Researcher: The target is a cyclic nucleotide-binding protein from Desulfobacter, possibly just one domain of it.

Target sequence: MDSSAACLSKSIIFSGLDARDVEALVPLFSRWVVVPGDVLAQAGHSAQFFFLLEEGTLLVAMEEGRAVVFNRPGDFAGLSMVSLNGTNTATITVLEKGAVWVVSCRDILDLTSHDTQVADTIMNGWQQFFAEKAPFCSNPA

Starting binder: SIEEIKRRFKELAKKEGPEFKRELIDLAFDLLRARRRYRNRVKEAEGDEEKIKELEEEEGEGIEEAIEMLEELLKASGMEFLMIFFNN

In silico complex, binder last:
């Protein structure tokens, strides 16, 4: 299992897939090496990519001075930060050197458009992510 | 059924409290699953104009109405990002 597949398996969104199905998703992701100061997404700009963290630290800066730090392998950024018009609602910058796996918004959304068991499993993972893990949807701890 | 989903949206619009967001997310995903099933049935009926018309009248119109209800609730709750799943 390559580092992309291992990283996918750590994400709540994809962790319900068996290893064979995870390996089938790997070609959708491209690895980007990232350094401090890189801007992966800018608020108000077109939302083109989602990011799966392999290593490093991402700052997600939202409106009203709110920010969330993503620093766990398998953290998935971008999806919950897209407006109705398809623009980013947050700016994602790199705080610590590392790598991310990058997937297009279209490709990731197409994964749930099929009438297959794989699509169902991914959809259940996204449903759980939005209900339990996303910063804006979490209940008070 | 799509009519059950629409009923659940109407009841949810009257609710308040800590579980509103969870229920709205659950309902949004139930609607997405229903739309996926509908679209697949339309694709399978390709070439059968009478069947496609029947599917649209029985399911398609209700799905579009439910999507409109969902969008209103999502905007009111700051979760309109979920509409990205419906923009395809």
């Amino acid at each position: 299992m390559d580092s992309s597949a291992a990283c996918l398996s750590k994400s709540i969104i994809f962790s319900g897939l068996d290893a064979r199905d995870v390996e089938a998703l790997v070609p959708l992701f491209s690895r980007w090496v990232v350094v401090p100061g890189d801007v992966l997404a800018q608020a108000g700009h077109s939302a083109q990519f989602f990011f799966l963290l392999e290593e490093g630290t991402l700052l997600v800066a939202m409106e009203e001075g709110r920010a969330v730090v993503f620093n766990r392998p398998g953290d998935f950024a971008g999806l919950s930060m897209v407006s109705l018009n398809g623009t980013n609602t947050a700016t994602i910058t790199v705080l610590e050197k590392g790598a991310v796996w990058v997937v297009s918004c279209r490709d990731i959304l197409d994964l749930t458009s099929h009438d297959t068991q794989v699509a169902d499993t991914i959809m259940n993972g996204w449903q759980q992510f939005f209900a339990e893990k996303a910063p804006f949807c979490s209940n008070p701890a | 059924s799509i009519e059950e989903i629409k009923r659940r949206f109407k009841e949810l619009a009257k609710k308040e409290g800590p579980e509103f967001k969870r229920e709205l997310i659950d309902l949004a995903f139930d609607l997405l699953r229903a739309r996926r099933r509908y679209r697949n049935r339309v694709k399978e009926a390709e070439g059968d104009e009478e069947k496609i018309k029947e599917l649209e009248e029985e399911e398609g119109e209700g799905i579009e109405e439910a999507i409109e209800m969902l969008e209103e609730l999502l905007k009111a709750s700051g979760m309109e990002f979920l509409m990205i799943f419906f923009n395809n």

Modeller: All structures here are computed, and each change's effect is inferred from the predicted interface, not measured.

Researcher: Does R36E/F81L/I84T retain, exceed or fall short of the starting binder's predicted binding?

Modeller: It falls far short, with no reliable pose. Binder Arg36 pairs with target Asp120, which glutamate would probably repel. On binder helix 4, Phe81 meets target Ser80 and Phe130, and Ile84 meets Val82 and Leu109; smaller replacements may cover them poorly. Any of these could be responsible.

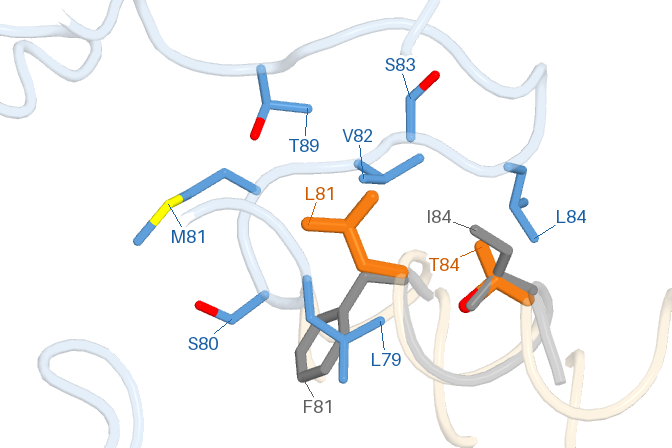
I84T and F81L laid onto the earlier pose near target Ser80, Val82 and Leu84, with old side chains gray, new ones orange and target residues blue. Here and below, any dashes link polar atoms that lie close in one sampled model; the description keeps to bonds found in a majority of the models.

Researcher: Is E16S/I25V likely to strengthen binding?

Modeller: Yes, likely, and it becomes the best design so far. Binder loop position 16 makes no lasting contact either way. On helix 2, Val25 keeps isoleucine's contact with target Phe130 and adds Ala131. The smaller side chain may fit better, though neither change is tested alone.

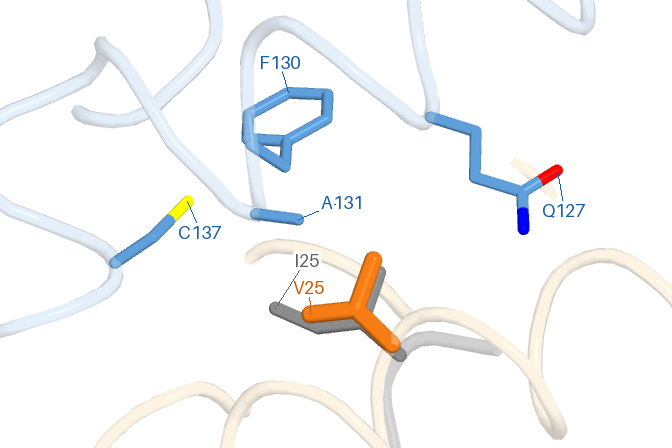
I25V beside target Gln127, Phe130 and Ala131.

Researcher: Is binding better after F29S/L32I/L82I, or not?

Modeller: It's predicted to be far worse, without a dependable pose. Binder Phe29 lies against target Met123, Trp126, Gln127 and Phe130, a largely hydrophobic surface that serine probably cannot cover. Reshaping binder Leu32, at Met123, and Leu82, at Phe130, may also hurt.

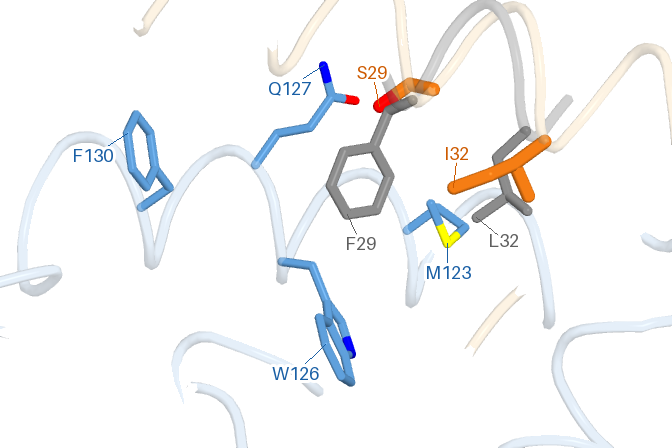
F29S and L32I near target Met123, Trp126 and Phe130.

Researcher: How does V25L/R33S/E80V compare with the best design so far?

Modeller: It roughly retains predicted binding and isn't kept. Binder Leu25 still meets target Phe130 and Ala131, and Val80 still meets target Leu84. Ser33 loses arginine's hydrogen bonds to target Asn124 and Gln127, while binder Phe85 gains Met123. The contacts don't clearly explain why that loss is tolerated.

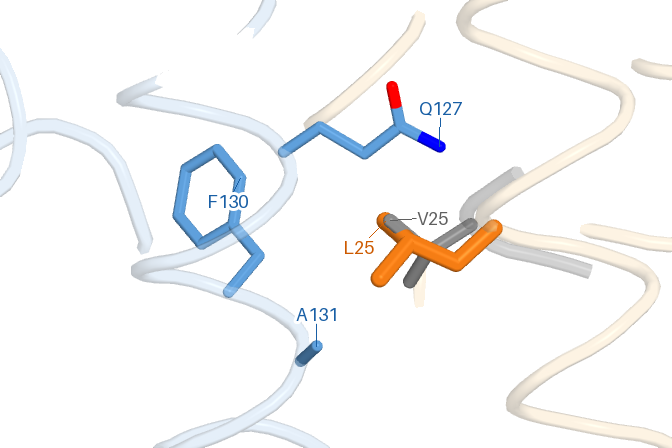
V25L beside target Phe130 and Ala131.

Researcher: Is N40M/F85V likely to improve binding?

Modeller: No, it probably weakens it greatly. Binder Met40 settles against target Asp115, which asparagine only grazes. But binder Phe85 reaches target Leu79, Leu109, Trp126 and Phe130, whereas valine just brushes Phe130. Vacating that hydrophobic patch seems the likelier cause.

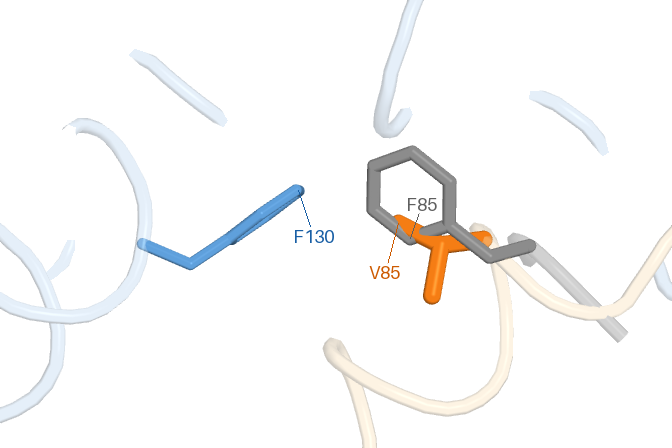
F85V near target Phe130, with the old binder laid onto the new pose.

Researcher: Is binding better after R22N/R33I/M79V?

Modeller: No, the prediction is much worse, and the pose is uncertain. The changes remove binder Arg22's salt bridge to target Glu132 and Arg33's hydrogen-bonding group, and shorten Met79, which touches target Cys137. Their effects can't be separated.

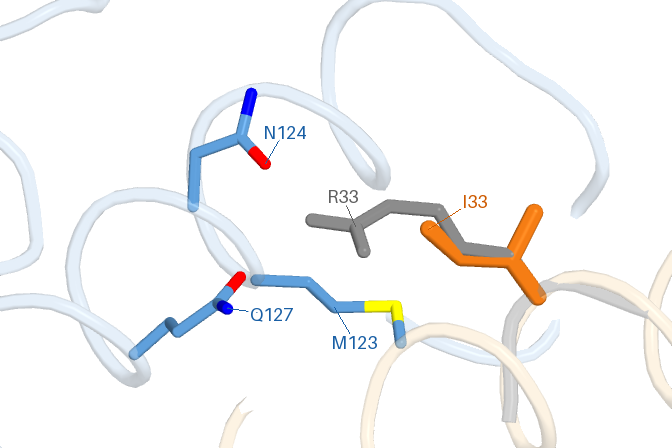
R33I near target Met123, Asn124 and Gln127.

Researcher: Does R33Y/I84L match, exceed or fall short of the best design so far?

Modeller: It falls short in the prediction. Binder Tyr33 only skims the target helix that arginine hydrogen-bonds to. Leucine at binder position 84 meets target Leu79, Val82 and Leu84 but gives up Leu109. Either loss could matter.

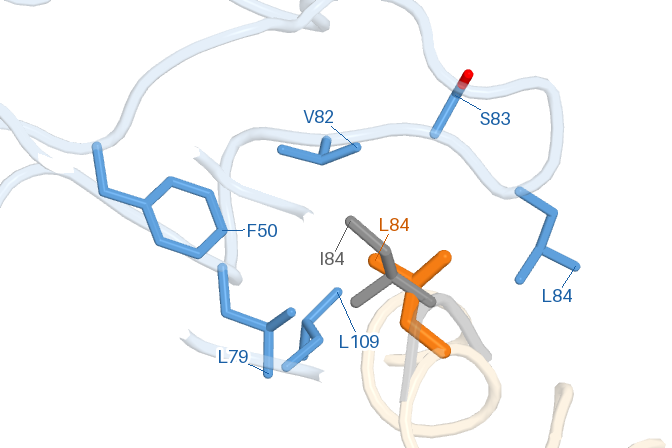
I84L among target Leu79, Val82, Leu84 and Leu109.

Researcher: Is F20M/R36N/E56R likely to strengthen binding?

Modeller: Yes, likely, and these changes carry forward. Binder positions 20 and 56 have no persistent target contact. Asn36 keeps the hydrogen bonds to the backbone of target Thr112 and His114 and nestles against Ser113, His114 and Asp115. Binder Arg33 takes over the Asp120 salt bridge, and Arg37 reaches Asp115. A short amide may suit this loop better.

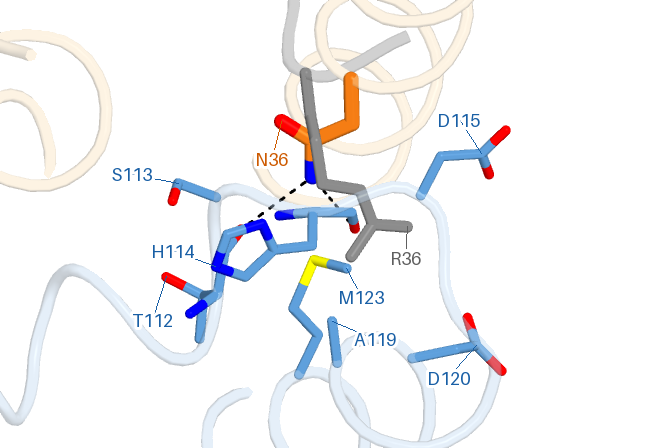
R36N beside target Thr112, His114, Asp115 and Asp120.

Researcher: Is binding better after F29D/G78V, or not?

Modeller: Not better: far worse is predicted, with no trustworthy pose. Aspartate puts a charge where binder Phe29 covers target Met123, Trp126 and Phe130, which is probably costly. Valine could also strain the binder's loop at Gly78, which only grazes the target's tail.

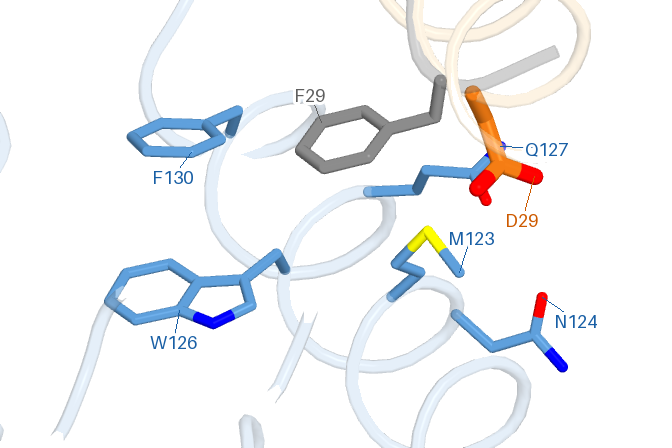
F29D laid onto the earlier pose near target Met123, Trp126 and Phe130.

Researcher: Does R33K/N36R retain the predicted binding?

Modeller: It falls short. Binder Arg36 forms salt bridges with target Asp115 and Asp120 but lacks the backbone bond to Thr112. Lys33 keeps target Met123 and Asn124, losing Asp120 and Gln127. This suggests that Arg33 with Asn36 is the better arrangement, despite the mutant's added charge pairing.

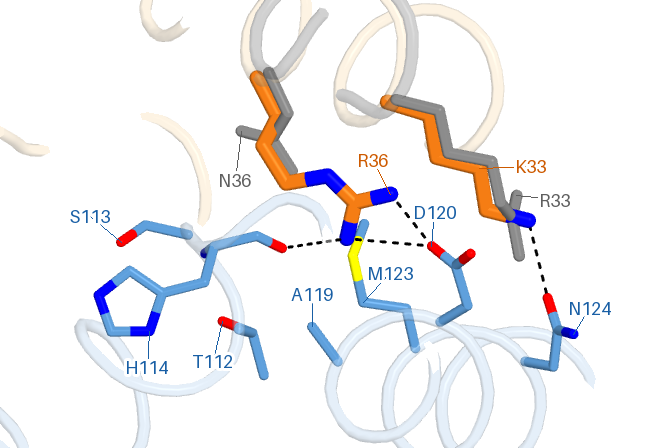
N36R and R33K near target Thr112, His114, Asp120 and Asn124.

Researcher: Is N40H/E80M likely to help binding?

Modeller: No, it's probably neutral, so it isn't adopted. Binder His40 touches target Asp115 and Met80 touches target Leu84, as their predecessors do. Both positions look tolerant, although binder Phe85 loses target Phe130.

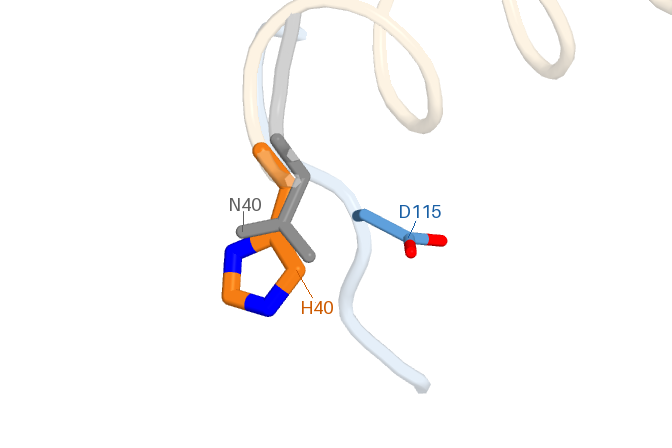
N40H beside target Asp115.

Researcher: Is binding better after M83V/I84W?

Modeller: No, it's predicted to be worse. Binder Val83 keeps methionine's contact with target Leu84. Trp84 reaches further than isoleucine, to target Phe50 and Cys105, yet binder Phe85 loses Leu79 and Thr112, and binder Leu32 loses Met123. The bulky ring may displace its neighbours.

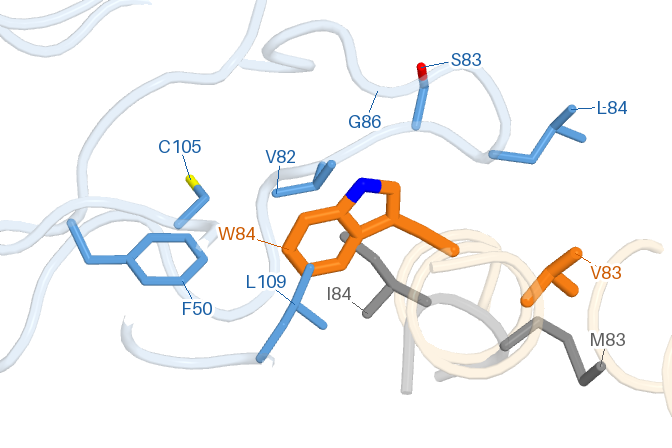
I84W and M83V near target Phe50, Leu84, Cys105 and Leu109.

Researcher: Does F9L/L12A retain, exceed or fall short of the current predicted binding?

Modeller: It exceeds it and becomes the best design so far. Both changes shrink side chains on binder helix 1, with no sustained target contact before or after, and Phe85 loses target Thr112. The contacts don't explain the gain; the binder's own helices may fit together differently.

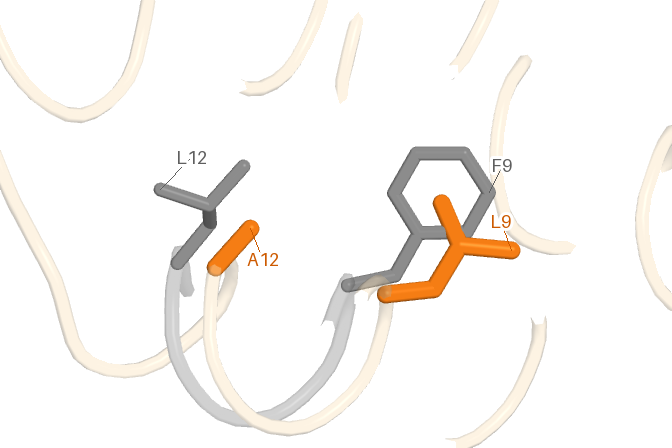
F9L and L12A, with no target residue close enough to draw.

Researcher: Is L32F/N87E likely to strengthen binding?

Modeller: No, it probably weakens it sharply. Binder Phe32 keeps target Met123 and adds Thr112, but Asn36 loses Asp115, so the ring may crowd that loop. Binder position 87 only brushes target Leu84 either way, though its new charge could contribute.

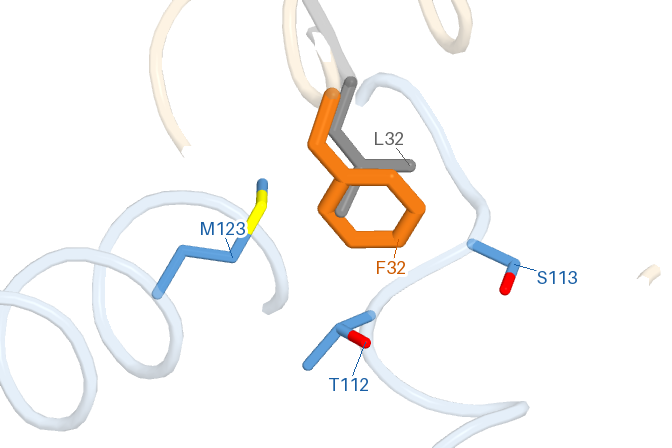
L32F beside target Thr112, Ser113 and Met123.

Researcher: Is binding better after K21D/R33Y, or not?

Modeller: It's much worse in the prediction. Binder Tyr33 rests against target Asp120 and Met123 without arginine's salt bridge or hydrogen bonds, plausibly the main loss. Asp21 also gives up lysine's faint contact with target Asn139 and reverses its charge.

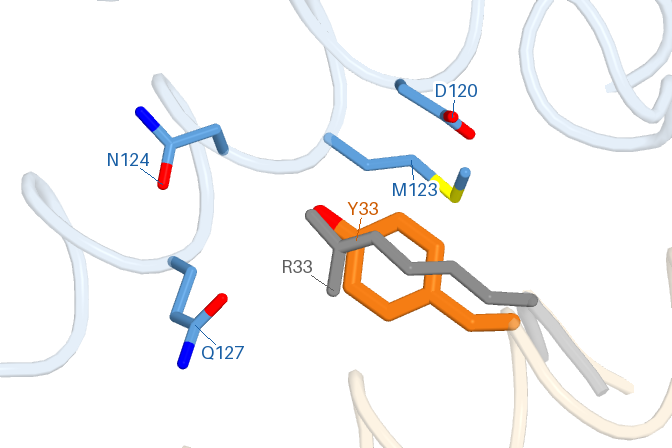
R33Y near target Asp120, Met123, Asn124 and Gln127.

Researcher: Where does K21A/R37G leave predicted binding?

Modeller: It retains it, and the best design so far stays. Binder Ala21 grazes target Ser138 instead of Asn139, and Gly37 scarcely reaches Asp115, which arginine touches. Both side chains seem dispensable.

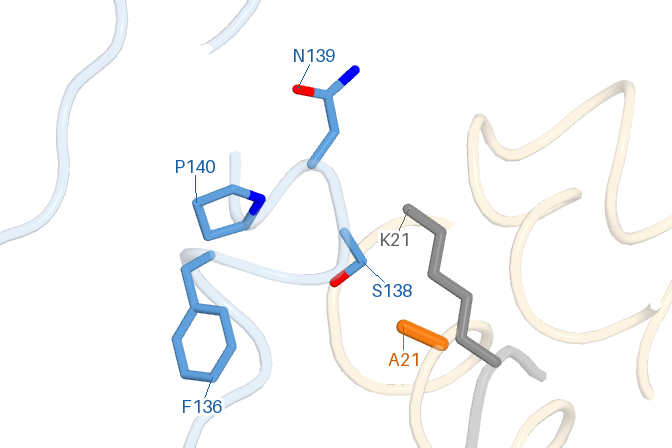
K21A near target Ser138 and Asn139.

Researcher: Is R33W/L82V likely to improve binding?

Modeller: No, it probably weakens it substantially. Binder Trp33 hydrogen-bonds to target Asp120 but lacks the charge and the bonds to Asn124 and Gln127. Val82 still meets target Phe130. Binder Asn36 loses His114 and Asp115, while Pro18 and Lys21 gain contacts near the target's tail, suggesting that the binder tilts.

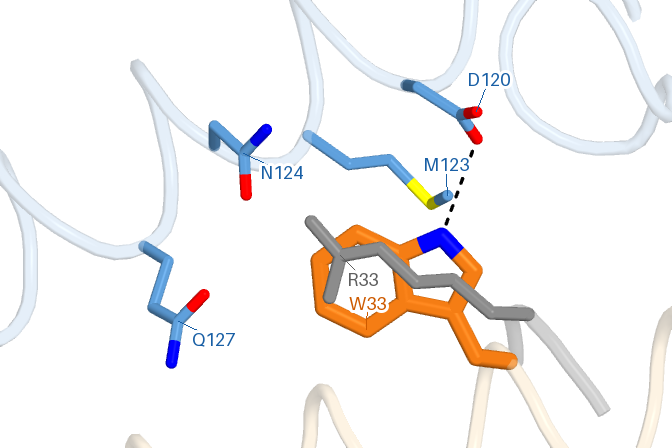
R33W near target Asp120, Met123, Asn124 and Gln127.

Researcher: Is binding better after R33Q/E80Q?

Modeller: No, far worse is predicted. Binder Gln33 keeps only target Met123, while Gln80 still touches target Leu84. Since position 80 tolerates other changes, losing arginine's polar network is the likelier cause.

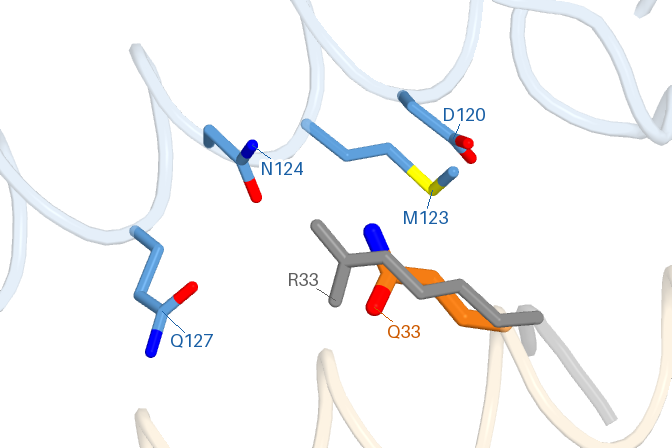
R33Q near target Asp120, Met123, Asn124 and Gln127.

Researcher: Which design is best overall?

Modeller: The one carrying F9L/L12A/E16S/F20M/I25V/R36N/E56R. It has a confidently modelled interface and is predicted to bind far better than the start.

Final binder: SIEEIKRRLKEAAKKSGPEMKRELVDLAFDLLRARNRYRNRVKEAEGDEEKIKELREEEGEGIEEAIEMLEELLKASGMEFLMIFFNN

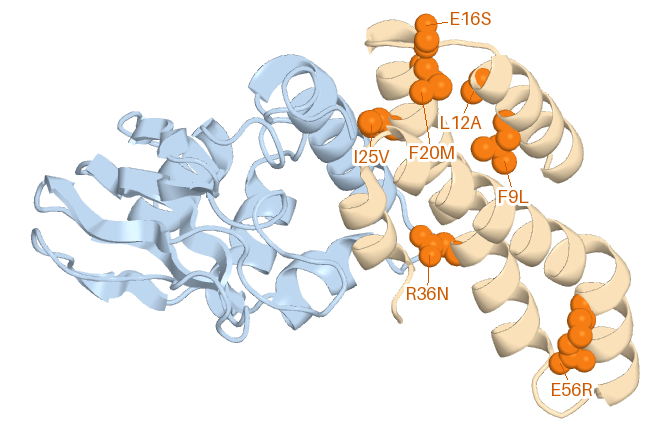
The final complex, with the target pale blue, the binder pale orange and side chains that differ from the start as orange spheres.

Researcher: What does this target want from a binder?

Modeller: The predictions favor large aromatics at binder positions 29 and 85, covering the hydrophobic surface around target Trp126 and Phe130. Binder Val25, Leu32, Phe81, Leu82 and Ile84 surround them, extending the cover to target Met123, Val82 and Leu109.

Alongside, they favor binder Arg33 for target Asp120, Asn124 and Gln127, with Asp26 also bonding to Gln127, and a short amide, Asn36, for the backbone of Thr112 and His114. Every mutant replacing Arg33 fares worse except the serine one, which predates Asn36. Binder positions 21, 37, 40 and 80 appear more flexible.

They argue against small or charged residues at 29, shrinking Phe85, bulky rings at 32, 33 or 84, and an acid at 36. Because every mutant combines changes, these preferences remain inferences.